# Reshaping a minibinder against a Bacteroidaceae lipocalin

The surface covered by this minibinder was a stretch of β-strands and neighbouring loops on a lipocalin family protein from Bacteroidaceae. It was rich in tyrosines and acidic side chains.

Target sequence: MLVCLLALSAGFVSCSDDEEGFDTRLLIGRWELVSYEGYYYTPDGERIPYEEPVYGEYAEFFEDGTVYFDGDNGTWNASGNRLIVNGTEASGAFTVASLTSTELILEVSGRDEYGEYFDRTIFHRVE

Starting binder, 63 residues: PSERDWRVDVFDEDDRLVESVVVRAKRRYLAIEEAAEDGSPEVVPPAMRSDSGYRFVLTRLPR

Backbone model:
């Protein structure tokens, strides 16, 4: 267990859990994509939320480090609380915001030529 | 990511559909910006979206 900073606030206890990462054994399996949710900031600094509900799409993570997603095969690996996916349309470095026996929530933020954005991808485990 | 076609549906505070536009963009937020440029300034002006209560729902369309 990593030693938390001595700031003694509840927030620092949460930090140590994130630094230990997530249980990759829980990641293994098949997940139904439920929706994307996100927001971005306009040049004036206004926050604009958006959503994309999804139907009939799945991801599958395998113990050997391969992943199937949206018709593509790629690779995954874990580094702390991050899930790194390559070789698919959904490639990226994601924060694992939730991973339980039934729910997987991936988050990413970034900046490209037009601005800053935040996306959350929500999955439910298939039976 | 590659550009693709998106339908951007814009709903007002009463959840009434006030605009639906098909745009081509790489990312979801870029699709919203394209829809705002294609739509009427009086309906969805960029300067007024944050206080207008509009809700944006996207649907990716087949390639």
């Amino acid at each position: 267990m990593l030693v938390c900073l001595l700031a003694l606030s509840a927030g620092f206890v949460s930090c140590s859990d994130d630094e230990e990462g997530f249980d990759t054994r829980l990641l293994i399996g098949r997940w139904e994509l439920v929706s994307y949710e996100g927001y971005y900031y306009t040049p004036d600094g206004e926050r604009i939320p958006y959503e994309e509900p999804v139907y009939g799409e799945y991801a599958e993570f395998f113990e050997d480090g391969t992943v199937y997603f949206d018709g593509d095969n790629g690779t995954w690996n874990a580094s702390g609380n991050r899930l790194i996916v390559n070789g698919t349309e959904a490639s990226g470095a994601f924060t694992v915001a939730s991973l339980t026996s039934t729910e997987l929530i991936l988050e990413v933020s970034g900046r490209d030529e037009y601005g800053e954005y935040f996306d959350r991808t929500i999955f439910h485990r298939v039976e | 990511p590659s550009e693709r076609d998106w339908r951007v549906d814009v709903f007002d505070e009463d959840d009434r559909l006030v605009e639906s536009v098909v745009v081509r963009a790489k990312r979801r937020y870029l699709a919203i910006e394209e829809a705002a440029e294609d739509g009427s300034p009086e309906v969805v002006p960029p300067a007024m979206r944050s206080d207008s209560g509009y809700r944006f729902v996207l649907t990716r369309l087949p390639r």

The binder's first helix lay against target Y36, Y40, Y50 and Y117, while its third strand formed backbone hydrogen bonds with target E51. All structures and outcomes here were computed predictions, untested by experiment.

Each variant was made from the best design so far, called the reference, and compared with it. Mutations were carried forward only when a variant became the new reference.

## 1. F to P at position 56 and V to R at position 57

In the binder's third strand, F56 rested on target I48 and Y50 and made a backbone hydrogen bond to E51, while its neighbour V57 lay against target E51 and P53. The pair was predicted to be strongly destabilizing for binding. No reliable binding arrangement emerged. Proline lacks a backbone amide hydrogen and may have disrupted strand pairing, although its effect was not isolated.

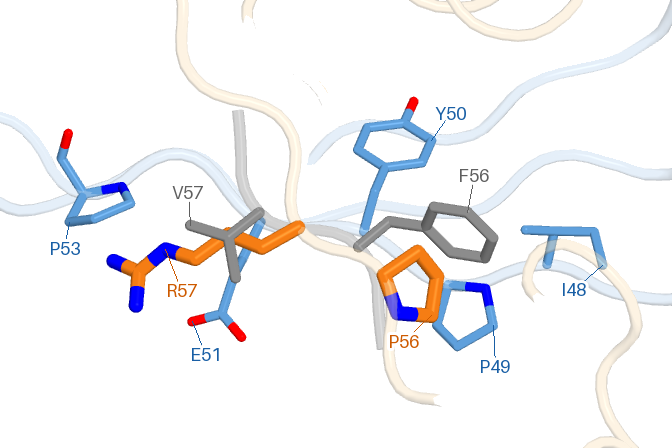
F to P at position 56 and V to R at position 57, overlaid on the earlier pose, with old side chains gray, new ones orange, and target I48, Y50, E51 and P53 blue. In every panel, a dashed line is a polar contact in that particular model; the discussion ignores those that don't recur across predictions.

## 2. S to R at position 2

Binder loop residue S2 only grazed target E89. What the mutation did, basically, was leave predicted binding as it was, and it was not kept. The arginine formed a salt bridge with target E89, and binder R60 gained one with target D70. Such ion pairs may barely repay the cost of shedding water and ordering flexible side chains.

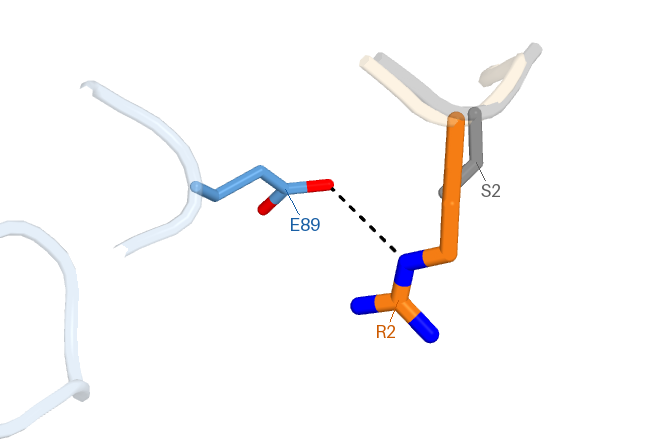
S to R at position 2, beside target E89.

## 3. R to H at position 49

Binder R49, in a loop, made glancing contact with target E46 and I48. Predicted target engagement improved, and this variant became the reference. Histidine settled against target E46, and binder S50 gained a backbone hydrogen bond to the same residue. The compact ring probably let the loop sit more snugly.

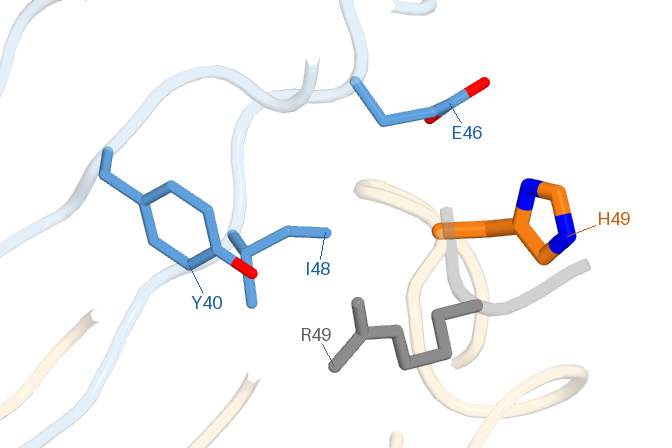
R to H at position 49, with target Y40, E46 and I48.

## 4. V to R at position 57 and R to W at position 60

Binder V57 touched target E51 and P53, while binder R60 lay on target Y36 and formed a salt bridge with E52. The computed verdict was a severe destabilization of binding. The binder could not be placed with confidence. Losing a strand-favoring valine, losing the charge opposite target E52, or both could have been responsible.

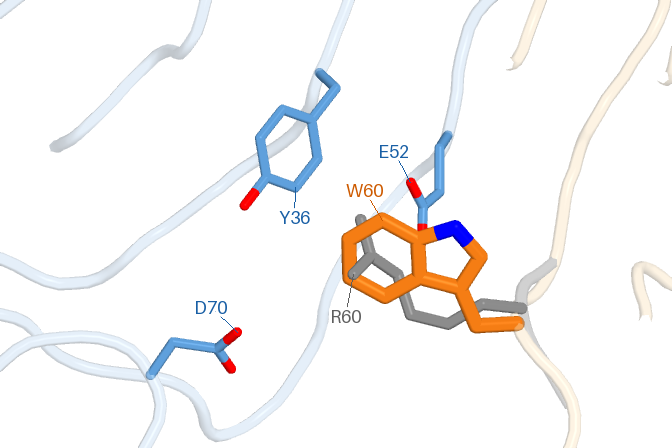
R to W at position 60, overlaid on the earlier pose near target Y36, E52 and D70.

## 5. M to F at position 48 and H to R at position 49

Binder M48 brushed target Y40, T42, E46 and I48, and binder H49 rested on target E46. What these mutations did was sharply reduce predicted binding. Neither new residue kept a consistent contact with the target. Restoring arginine reversed the earlier gain, and the rigid phenylalanine may also have fitted poorly.

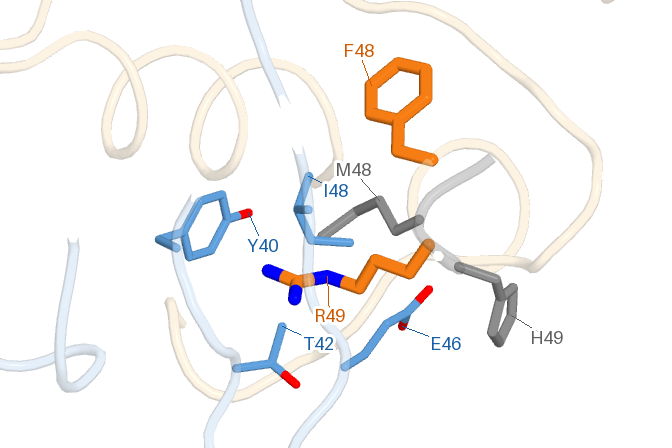
M to F at position 48 and H to R at position 49, with target Y40, T42, E46 and I48.

## 6. L to K at position 58

Binder L58, in the third strand, lay against target Y50 and paired with the backbone of target E51. Modelled engagement fell far below that of the reference. No dependable pose was found, possibly because lysine brought a charge into a spot suited to nonpolar packing.

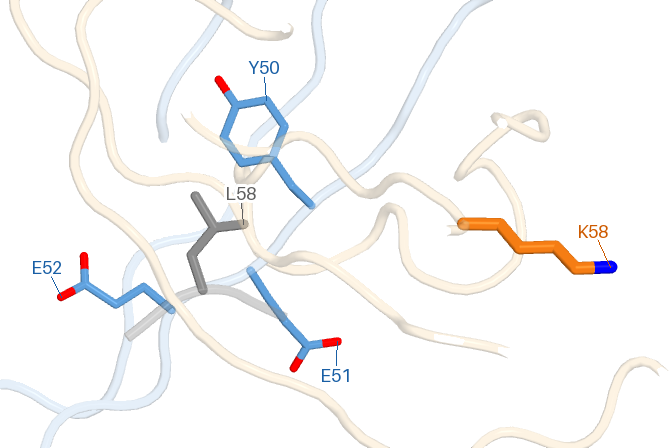
L to K at position 58, overlaid on the earlier pose near target Y50, E51 and E52.

## 7. M to G at position 48

Binder M48 had only light contacts with target Y40, T42, E46 and I48. The mutation was predicted to be highly destabilizing for binding. Glycine merely skimmed target E46. Binder L58 gained contact with target E52, but hydrogen bonds to target Y117 and Y40 disappeared, as did the packing of binder Y29 on target Y50. Glycine may have loosened the loop and shifted the whole binder.

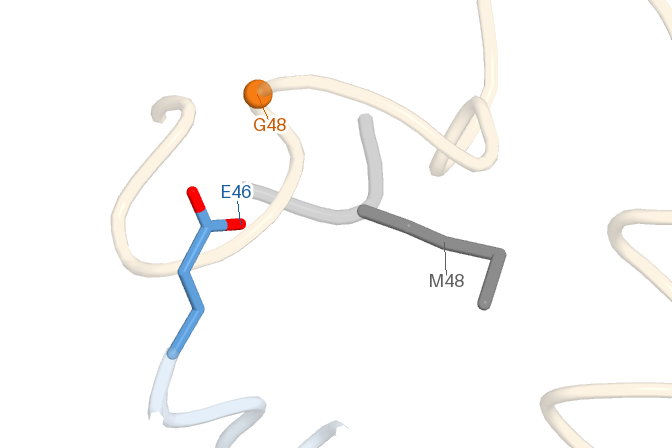
M to G at position 48 near target E46, with the old binder overlaid on the new pose.

## 8. R to K at position 28 and L to I at position 58

Binder helix residue R28 lay on target Y36 and Y50 and formed salt bridges with E52 and D119. Binder L58 met target Y50 and the E51 backbone. Together, the mutations greatly reduced expected binding. Isoleucine retained leucine's contacts, while lysine kept the tyrosines and E52 but lost target D119. Arginine's broad guanidinium group may have been needed to span the acids, though isoleucine's branching could also have mattered.

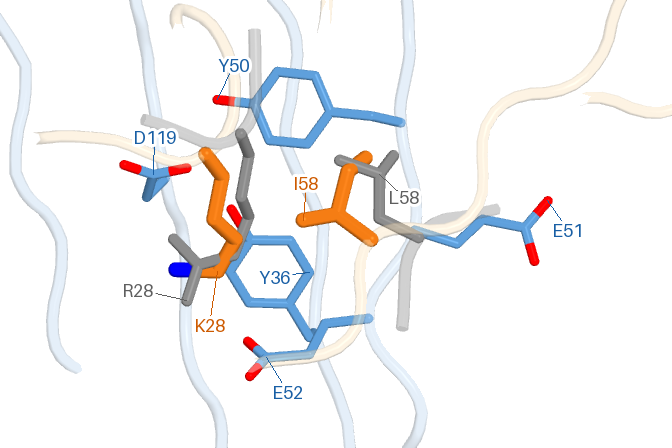
R to K at position 28 and L to I at position 58, with target Y36, Y50, E51, E52 and D119.

## 9. V to N at position 57

Binder V57 sat against target E51 and P53. Predicted engagement was greatly reduced relative to the reference. This mutation alone left the binder without a convincing placement. Asparagine is polar and favors strands less than valine does, so both packing and strand pairing may have suffered.

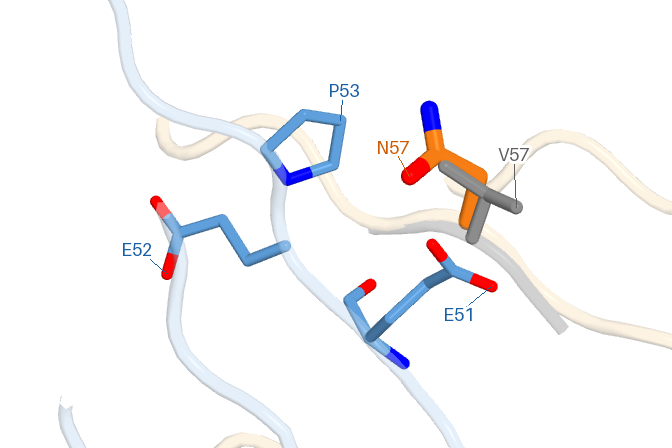
V to N at position 57, overlaid on the earlier pose near target E51, E52 and P53.

## 10. H to S at position 49

Binder H49 leaned on target E46. The computed verdict was strongly destabilizing for binding. Serine only grazed target I48, binder R27 lost its hydrogen bond to target Y117, and binder Y29 and F56 came away from target Y50. Serine was probably too short to brace the loop.

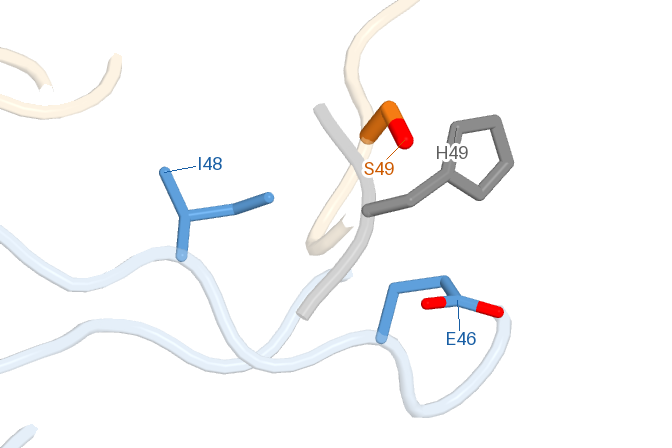
H to S at position 49, with target E46 and I48.

## 11. E to P at position 13 and H to K at position 49

Binder loop residue E13 had no lasting target contact, while binder H49 lay against target E46. What the pair did was boost predicted binding, and both mutations entered the new reference. Lysine kept the E46 contact, binder M48 now packed against target I48, and proline stayed out of the interface. Lysine may have suited the acidic surroundings, and proline may have stiffened its loop, but their contributions were not separated.

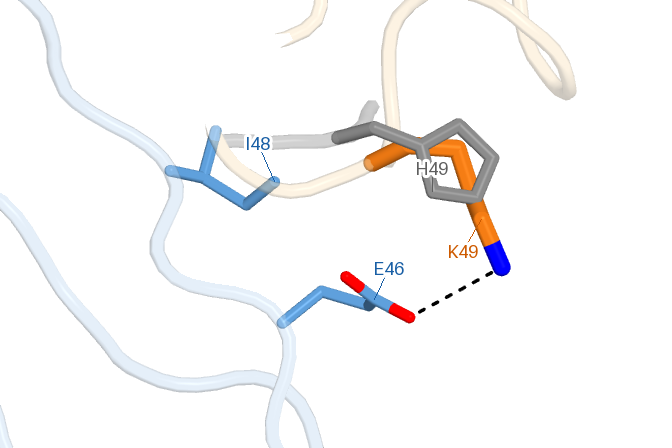
H to K at position 49, with target E46 and I48.

## 12. L to Y at position 58

Binder L58 contacted target Y50 and hydrogen-bonded to the backbone of target E51. Modelled engagement dropped far below that of the new reference. No trustworthy arrangement resulted. Taken with the lysine variant, this suggested a site that tolerated neither charge nor a bulky ring.

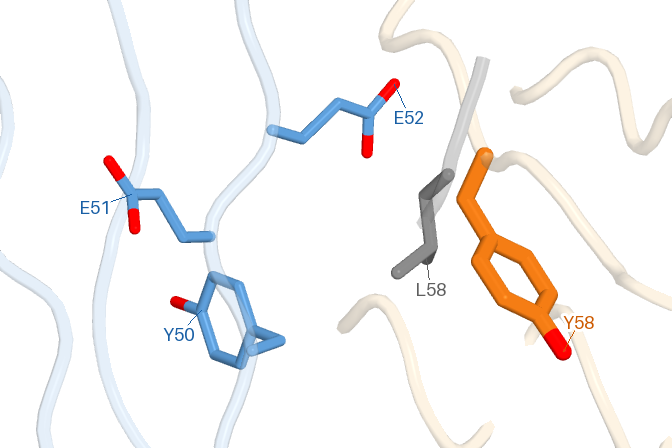
L to Y at position 58, with target Y50, E51 and E52.

## 13. R to V at position 28

Binder R28 reached target Y36, Y50, E52 and D119. The mutation was predicted to destabilize binding severely. Valine retained only target Y50, binder R27 lost its hydrogen bond to target Y117, and binder L58 lost its packing on target Y50. A short, neutral side chain presumably could not replace arginine's reach and charge.

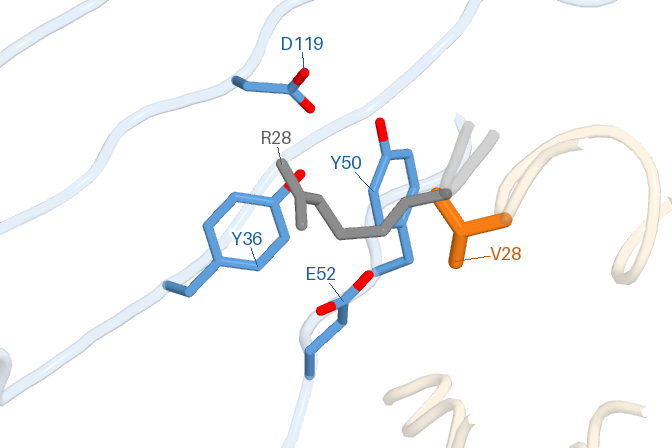
R to V at position 28, with target Y36, Y50, E52 and D119.

## 14. W to Y at position 6

W6, in the binder's first strand, scarcely reached target E52. What this mutation did was cut predicted binding steeply. Tyrosine made the same faint contact, but binder R27, Y29 and I32 lost packing on target Y117, Y50 and Y40, respectively, while new contacts formed with target E46, E52 and E57. The local contact did not explain the result; tryptophan may have supported the binder's own fold.

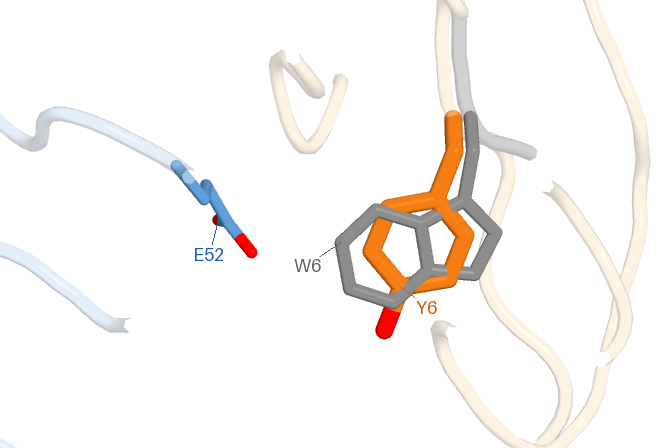
W to Y at position 6, beside target E52.

## 15. I to M at position 32 and K to R at position 49

Binder helix residue I32 rested on target Y40 and Y50, and binder K49 on target E46. Expected engagement was reduced relative to the reference. Methionine kept the tyrosines and added target I48, but arginine only brushed target E46 and I48, and binder R27 lost its hydrogen bond to target Y117. Arginine's earlier showing at position 49 made it a plausible cause, without clearing methionine.

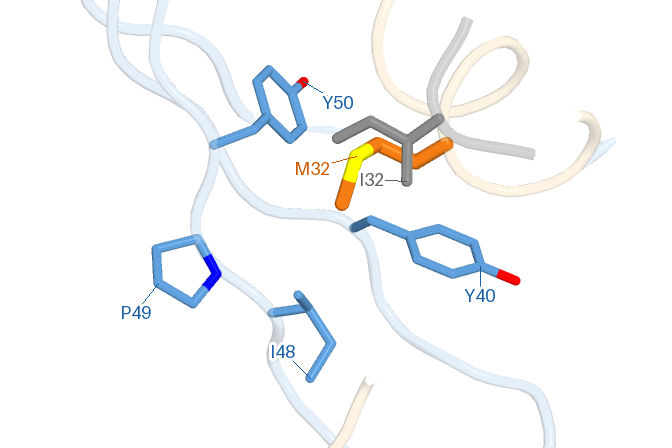
I to M at position 32, with target Y40, I48, P49 and Y50.

## 16. R to V at position 27 and S to D at position 50

Binder R27 lay against target Y117 and hydrogen-bonded to it. Binder S50 hydrogen-bonded to target E46 and the backbone of target R47. The predicted verdict was a large loss of binding. The complex had no well-defined pose. Valine could not supply a side-chain hydrogen bond, and aspartate may have been repelled by target E46; either could have contributed.

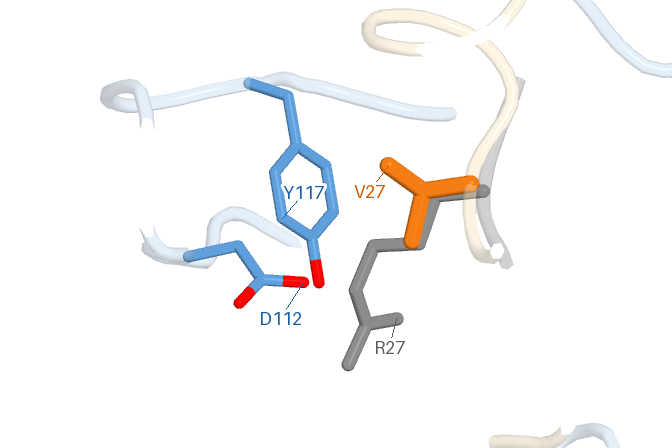
R to V at position 27, overlaid on the earlier pose near target D112 and Y117.

## 17. K to A at position 49

Binder K49 lay along target E46. What alanine did, basically, was greatly weaken predicted binding. It hardly reached E46, binder R27 lost its hold on target Y117, and binder Y29 left target Y50. As with serine, a short side chain here seemed to unsettle distant parts of the interface.

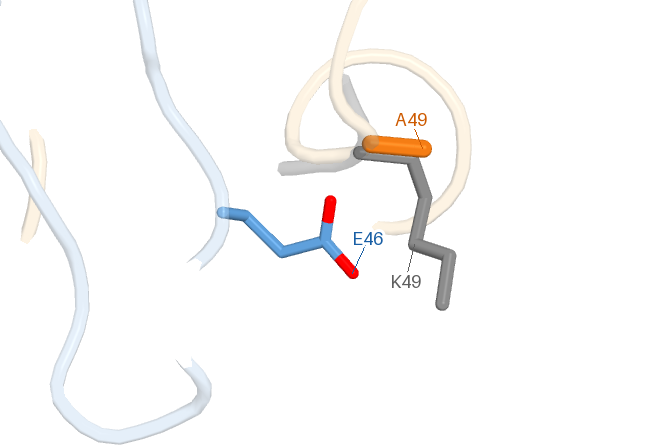
K to A at position 49, beside target E46.

## The final design

Variant 11 was the best overall, with predicted binding far better than that of the starting design. Its net mutations were E to P at position 13 and R to K at position 49, and its interface was modelled with confidence.

Final sequence: PSERDWRVDVFDPDDRLVESVVVRAKRRYLAIEEAAEDGSPEVVPPAMKSDSGYRFVLTRLPR

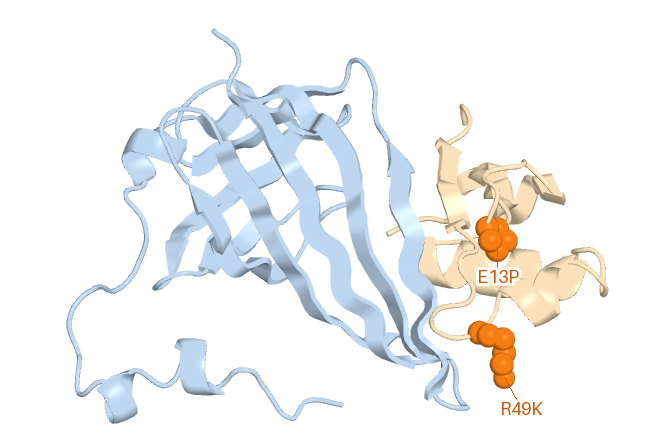
The final complex, with the target pale blue, the binder pale orange, and side chains that differ from the start as orange spheres.

## What this target wants from a binder

The predictions favored a helix laid across the target's tyrosines. Arginine at binder position 28 combined packing on target Y36 and Y50 with salt bridges to E52 and D119. Binder R27, Y29, L30, I32 and E33 extended the cover to target Y40, Y114 and Y117, although none was tested alone.

They also favored a strand paired with the backbone of target E51, carrying nonpolar F56, V57 and L58, flanked by binder R55 and R60 opposite target glutamates. In the binder's loop, they favored methionine at 48, lysine or histidine at 49 to lie against target E46, and a hydrogen-bonding serine at 50. Positive charge alone did not appear sufficient at 49, since arginine fared worse than histidine.

The single mutations to avoid, by these predictions, were valine at binder position 28, glycine at 48, serine or alanine at 49, asparagine at 57, and lysine or tyrosine at 58. Light contact did not make a position free to change: the predictions favored keeping both W6 and M48 in the binder.